The target is an integrase arm-type DNA-binding domain-containing protein from Pasteurellaceae, possibly a single domain of it.

Target sequence: MAVTVKPLSVTECNNAKPKEKEYSLSDGLGLFLLVRATGVKIWRFQYYKPFTKKRTLISLGAFPSVSLKEAREIRDLYRSIALYWQKMSIR

Starting nanobody, numbered sequentially along the chain: EVQLVESGGGVVQPGGSLRLSCVASRIDFSTAIMAWYRQTPGNQRDWLATIVFNGQAVYADSVKGRFTVSRDNAKNTVYLQMNSLRPEDTALYYCRDIELDYWGQGTLVTVSS

The two are predicted to dock like this:
């Protein structure tokens, strides 16, 4: 069994410090926490629309206003529509 | 060019209910992913609920069991049914098209005794 991305912990989200350049901490499956140089932490979610293969990147809201658990729930909801997109492309 | 217009806010006593509406125009609403947020002065916008085009939804823990999001694709409208309202639910409520990152102007809900 191979694990390519370690999920974040709440402690890691809380303790992430700003750097000169913004950086990201990945939770896997397209969800990551963007840490801006200002110190603002923003949940981002990246996925590919199955029909067009286009990369779509959305902002979910700021941590901790959106918790790690809540960000994961939003990600999982977005991922659940993948079957719909596949059916549209099969036609 | 996209417009999201929230309505249905007002003053209500604790334990009361309100139904908010958000009418969308100039978007493909049938595939839109819509969300509700709220904001108190001096704070960031808090996420409340997200609803996908097939009616599936997820909720913030703070509102689960009290708030229900729904949509009427024929009317290009998303709703937020808010029950068992508490004073801490007082806020400006926004709808959002998440993928396009458009926001409405908000509708004010005040819960006070």
């Amino acid at each position: 069994m191979a694990v390519t991305v370690k999920p974040l912990s709440v402690t890691e989200c809380n303790n992430a410090k700003p750097k000169e350049k913004e950086y990201s901490l990945s939770d896997g499956l397209g969800l990551f926490l963007l840490v801006r140089a200002t110190g603002v932490k923003i949940w981002r979610f990246q996925y590919y629309k199955p029909f067009t293969k286009k990369r779509t990147l959305i902002s979910l809201g700021a941590f901790p206003s959106v918790s790690l658990k809540e960000a994961r729930e939003i990600r999982d909801l977005y991922r659940s529509i993948a079957l719909y997109w596949q059916k549209m492309s099969i036609r | 060019e996209v417009q999201l217009v929230e309505s249905g806010g007002g003053v209500v006593q604790p334990g009361g209910s309100l139904r908010l509406s958000c009418v969308a125009s100039r978007i493909d609403f049938s595939t839109a992913i819509m969300a509700w947020y709220r904001q108190t002065p001096g704070n960031q916008r808090d996420w409340l609920a997200t609803i996908v085009f097939n009616g599936q939804a997820v909720y913030a823990d703070s509102v689960k069991g009290r708030f229900t999001v729904s949509r009427d694709n024929a009317k290009n409208t998303v709703y937020l049914q808010m029950n068992s309202l508490r004073p801490e639910d007082t806020a400006l409520y926004y709808c959002r098209d998440i993928e396009l990152d458009y926001w409405g102007q908000g509708t004010l809900v005040t819960v006070s005794s």

Every structure and binding effect described here is a computational prediction, not a measurement.

Within the binder, the CDR2 mutation F53I leaves predicted affinity for the target about the same. F53 lies against target I81, whereas I53 rests on target Y84 and W85. One hydrophobic contact seems to stand in for another, and the starting design remains the reference.

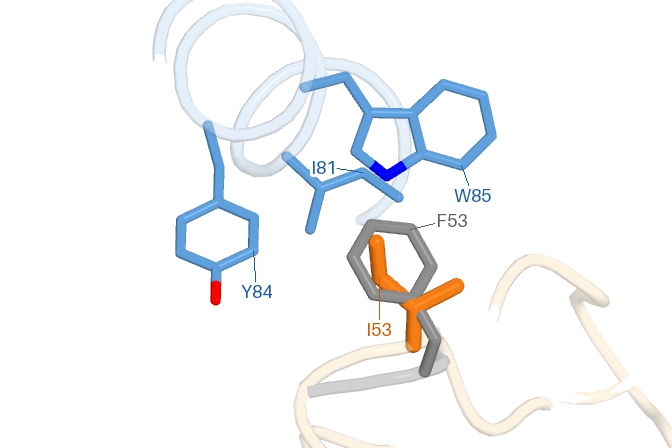
F53I beside target I81, Y84 and W85, with the old side chain gray, the new one orange and target residues blue. These views use one predicted model apiece and draw its polar contacts as dashes; only those that persist from model to model count as bonds in the text.

By the model's reckoning, the F53S and E99I variant is a weaker binder than the reference. Serine removes the ring that covers target I81. In CDR3, isoleucine can make neither E99's hydrogen bond to target Y47 nor its salt bridge with target K49. The variant has no reliable pose, and either loss could be responsible. Both mutations are dropped.

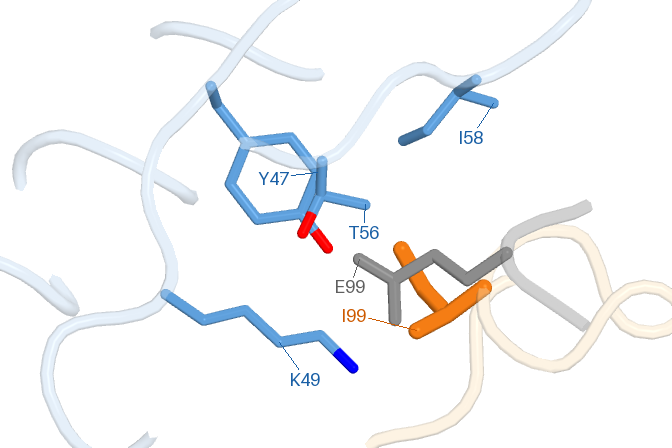
E99I with target Y47, K49, T56 and I58.

As for V52F in CDR2, the binder is predicted to bind about as well as before. The ring keeps valine's contacts with target L77 and I81 and adds Y78, while binder N54 comes to rest on I81. This helical face apparently has room for a larger hydrophobe without rewarding it, so V52 stays.

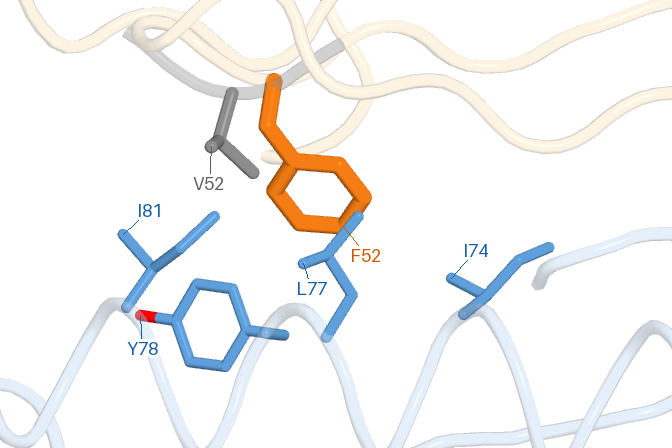
V52F with target I74, L77, Y78 and I81.

The modelled grip of the R96Y variant on the target loosens. R96, in CDR3, hydrogen-bonds to the backbone of target strand residue S59, and with tyrosine the binder cannot be placed with confidence. A rigid, neutral ring may be a poor substitute for arginine's long reach in this arrangement. The reference is unchanged.

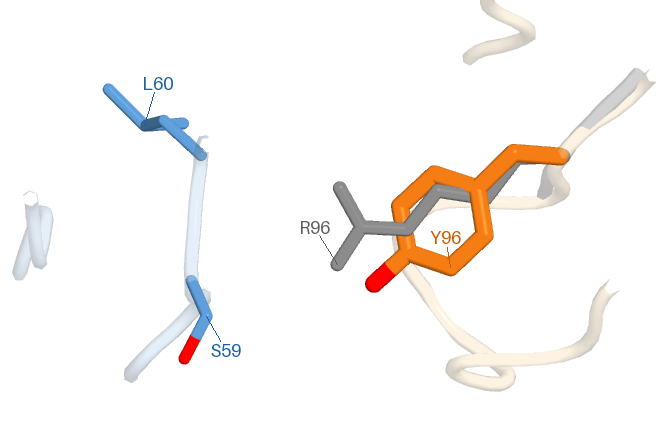
R96Y near target S59 and L60, with the variant laid onto the earlier design's pose.

The F53M variant's predicted affinity for the target increases. Methionine holds on to target I81 and also reaches W85, and binder I33 in CDR1 gains a contact with I81. A flexible hydrophobic chain plausibly spans two residues that phenylalanine and isoleucine each reach only one of. This variant becomes the reference.

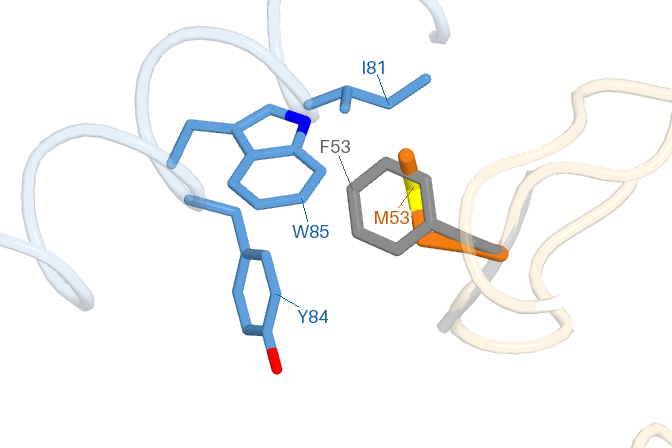
F53M with target I81, Y84 and W85.

Together, T31V and R96K decrease the binder's computed affinity. T31 in CDR1 only grazes target W85, while R96 supplies the hydrogen bond to the target S59 backbone. Lysine keeps the charge but is shorter and has fewer hydrogen-bond donors. With no dependable pose and two simultaneous changes, the cause stays open, and the pair is set aside.

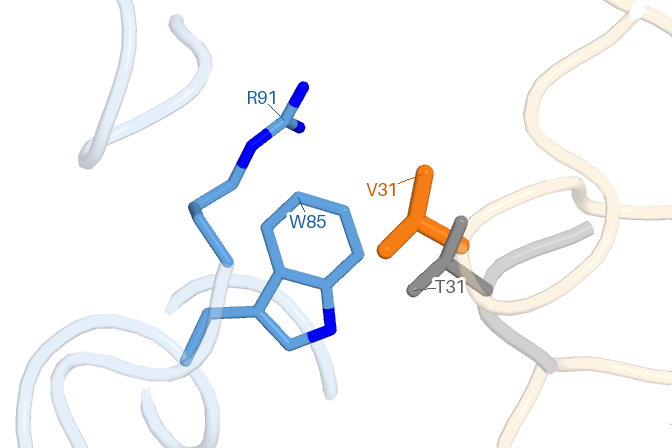
T31V with target W85 and R91.

The model rates the Y59R variant a stronger binder than the reference. Tyrosine and arginine at this CDR2 position both just brush target E73, so the contacts do not explain the gain. A positive charge near the target's acidic E70 and E73 might help, though no salt bridge appears. Y59R is carried forward.

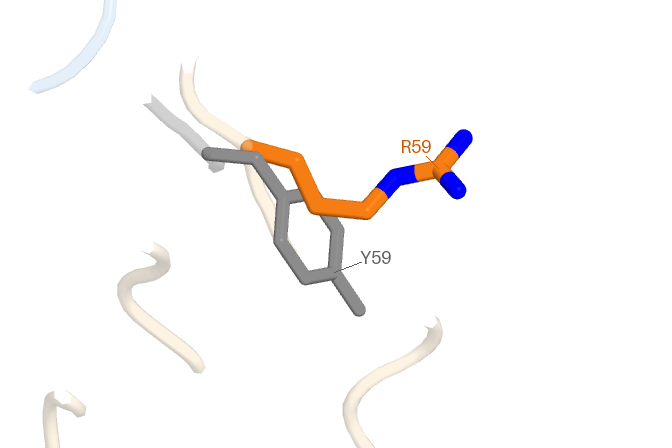
Y59R, with no target residue close enough to be drawn.

With R96E, the binder ends up binding far worse in the prediction. The hydrogen bond to the target S59 backbone disappears, and glutamate finds no lasting contact. A carboxylate cannot donate a hydrogen bond to a backbone carbonyl, and the reversed charge probably adds to the cost. The reference keeps R96.

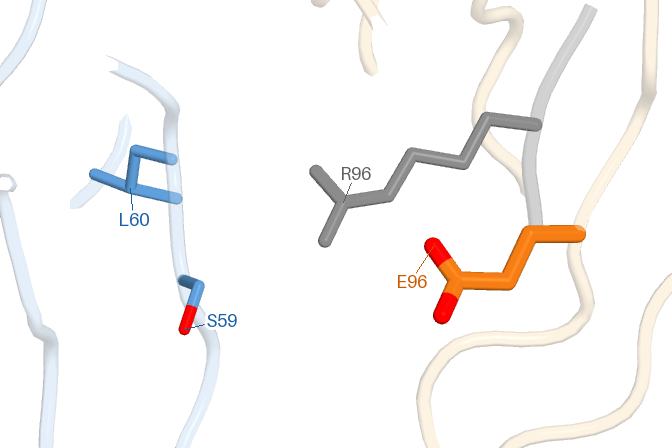
R96E with target S59 and L60.

The predicted grip of the V52D variant loosens sharply. Aspartate sits against the same target residues as valine, L77 and I81, but now presses a charge onto nonpolar side chains. Since phenylalanine is tolerated here, the likely problem is the cost of stripping water from that charge. V52D is discarded.

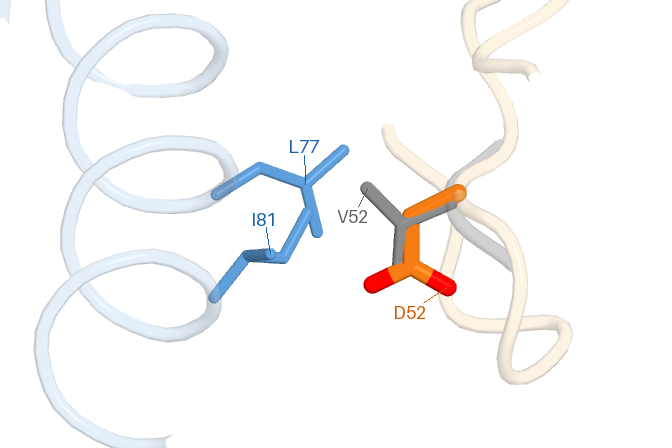
V52D with target L77 and I81.

For the A32D and N54T variant, computed affinity falls steeply. Position 32 in CDR1 has no stable target contact before or after, and T54 in CDR2 adds only a faint touch on target I81. Binder K64 also moves away from the like charge of target K69. None of this accounts for the drop; aspartate may disturb CDR1 itself, but neither mutation is isolated. Neither is kept.

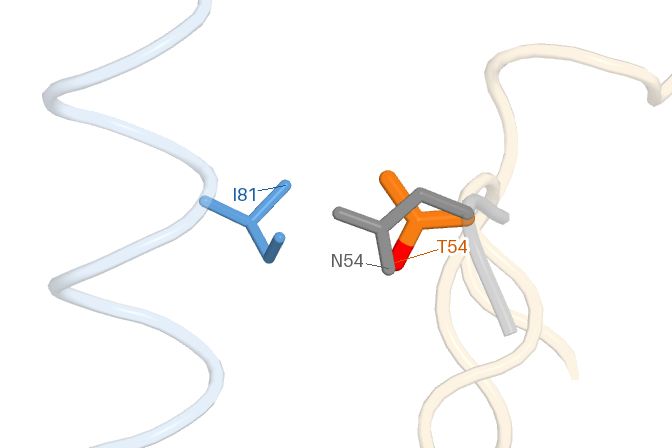
N54T with target I81.

Introducing I33R and T50D greatly decreases the binder's predicted affinity. I33 nestles against target Y78 and I81, and T50 in CDR2 lightly touches target I74 and L77. Both mutations put charges in front of this hydrophobic surface, which may be why no convincing pose emerges, although their shares cannot be separated. The reference stands.

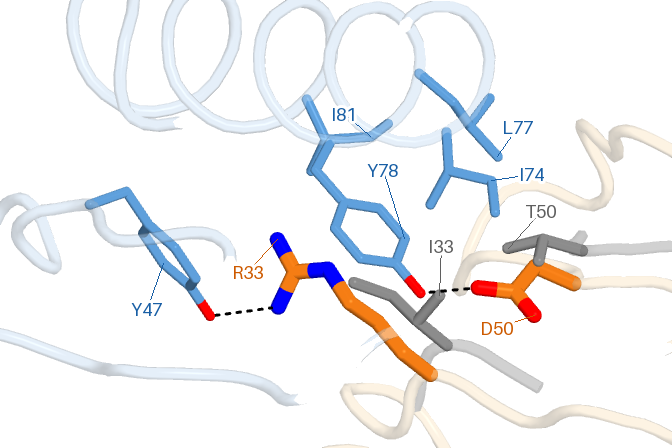
I33R and T50D with target Y47, I74, L77, Y78 and I81.

By the model's estimate, the Q56F variant is a weaker binder than the reference. Q56 in CDR2 skims target L77 and S80, while phenylalanine keeps only the glancing contact with L77. The ring seems to add exposed hydrophobic surface without finding anywhere to settle, and Q56 is retained.

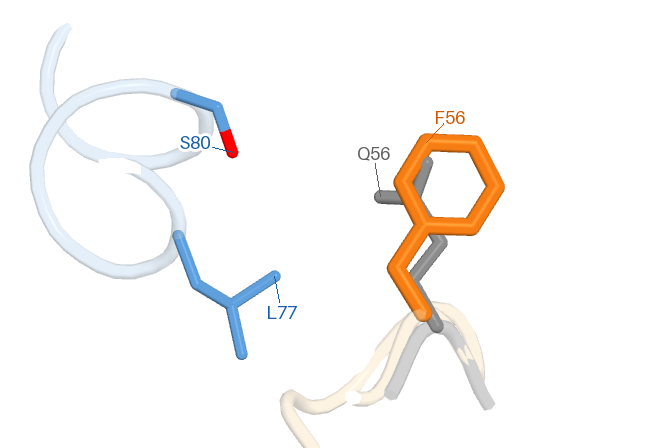
Q56F with target L77 and S80.

As for S30D with I98L, the binder is expected to bind better. Position 30 in CDR1 stays clear of the target, and L98 in CDR3 lies on target I58 and Y78 just as isoleucine does. Leucine's branching might fit better between strand and helix, or aspartate might act indirectly, but the contacts do not say. Both mutations enter the reference.

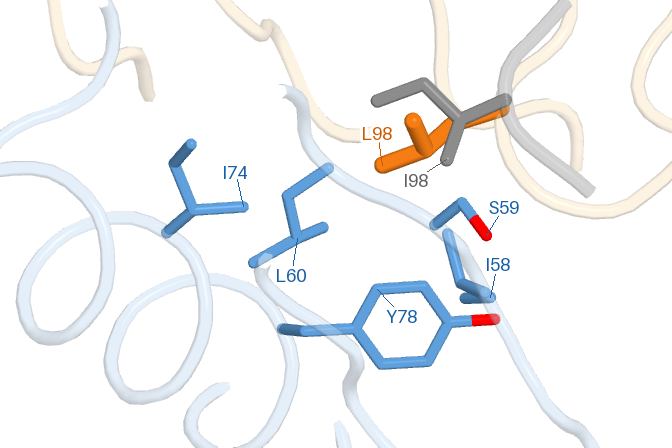
I98L with target I58, S59, L60, I74 and Y78.

The modelled grip of the T31F variant neither tightens nor loosens appreciably. Threonine's marginal contact with target W85 gives way to a ring resting on target M88. Extra packing at this edge of the site appears to bring little, so T31 stays.

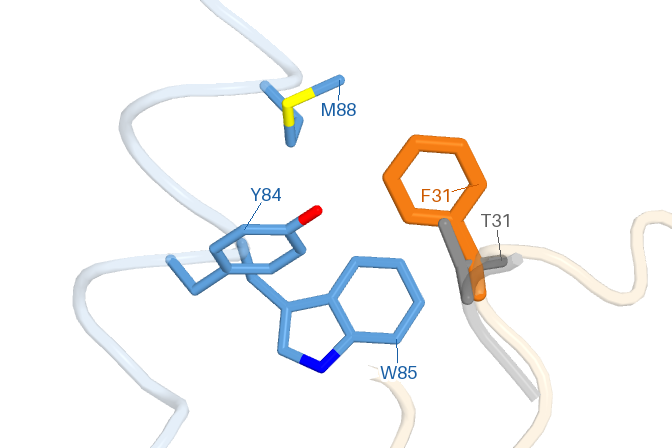
T31F with target Y84, W85 and M88.

The predicted affinity of the D28E, R96K and L100Y variant increases. In CDR1, D28 has no steady partner, but the longer E28 forms a salt bridge with target K49. K96 gives up the hydrogen bond to target S59, and position 100 in CDR3 makes no lasting contact as either residue.

The pose also shifts. Binder T31 now meets target P50, and binder I33 leaves target I81 for Y47 and I58. Two framework hydrogen bonds go, from binder Y37 to the target L60 backbone and from binder D46 to target S65. The new CDR1 contacts may make R96 dispensable, which would reconcile this result with the earlier losses at that position, but no single mutation can be credited. All three are carried forward.

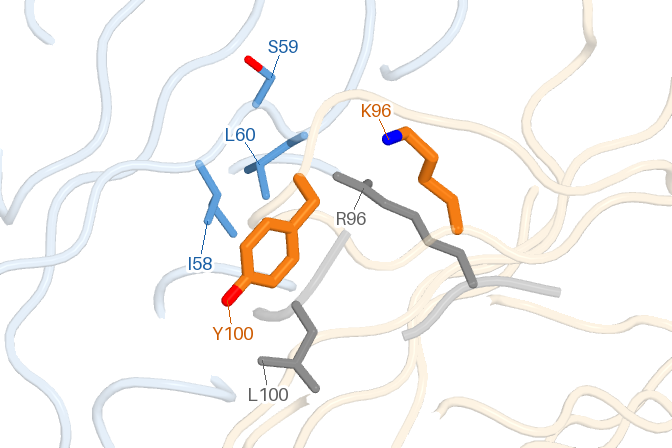
R96K and L100Y with target I58, S59 and L60.

Within the binder, E28L, Q56S and L98P together decrease predicted affinity. L28 loses the salt bridge with target K49. Q56 lies firmly on target L77 in the reference, and the shorter serine hardly reaches it. Proline keeps target I58 but loses L60, and may also constrain CDR3.

Binder T31 lets go of target P50, and binder I33 of target Y47 and I58. The two framework hydrogen bonds return and binder W47 regains target I74, apparently without making up the difference. The loss cannot be assigned to one mutation, and the reference is kept.

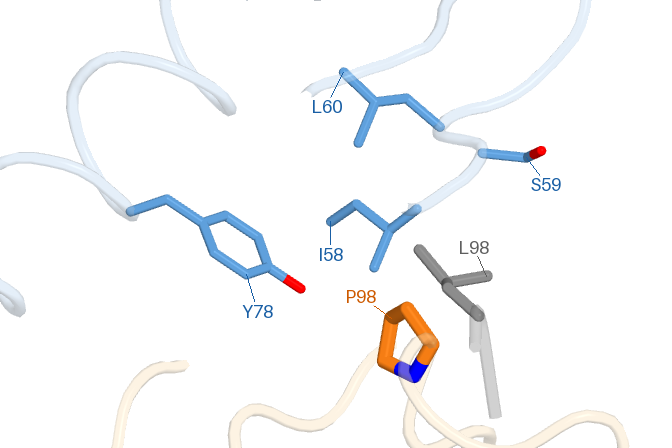
L98P with target I58, S59, L60 and Y78.

The best design overall carries D28E, S30D, F53M, Y59R, R96K, I98L and L100Y. It is predicted to bind far better than the start, with a confidently modelled interface.

Final sequence: EVQLVESGGGVVQPGGSLRLSCVASRIEFDTAIMAWYRQTPGNQRDWLATIVMNGQAVRADSVKGRFTVSRDNAKNTVYLQMNSLRPEDTALYYCKDLEYDYWGQGTLVTVSS

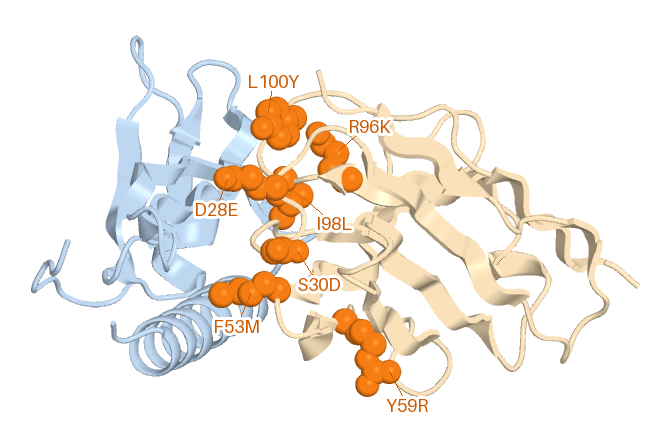
The final complex, with the target pale blue, the binder pale orange and side chains that differ from the start as orange spheres.

The predictions favor a binder that covers the target's hydrophobic helical face, formed by I74, L77, Y78, I81, A82 and W85. Binder position 53 does best with flexible methionine, and position 52 suits a hydrophobe, with valine sufficient. Binder T50, N54, Q56 and V58 fill in around them, and framework W47 lies on target V66 and E70. Arginine is preferred to tyrosine at binder position 59, for reasons the contacts leave unclear.

On the target's strands, the favored design uses aliphatic side chains: binder I33 against Y47 and I58, and binder L98 against I58 and L60. Binder T31 rests on the adjoining P50, and two binder glutamates, E28 and E99, pair with target K49. Support for the choices at 28, 33, 98 and 99 comes from contacts and combined mutations only.

The predictions disfavor charge against the hydrophobic face, most clearly at binder position 52 and possibly at 33 and 50. They also disfavor phenylalanine at 56, and tyrosine or especially glutamate at 96 in the original pose, while larger rings at 31 and 52 bring no clear benefit.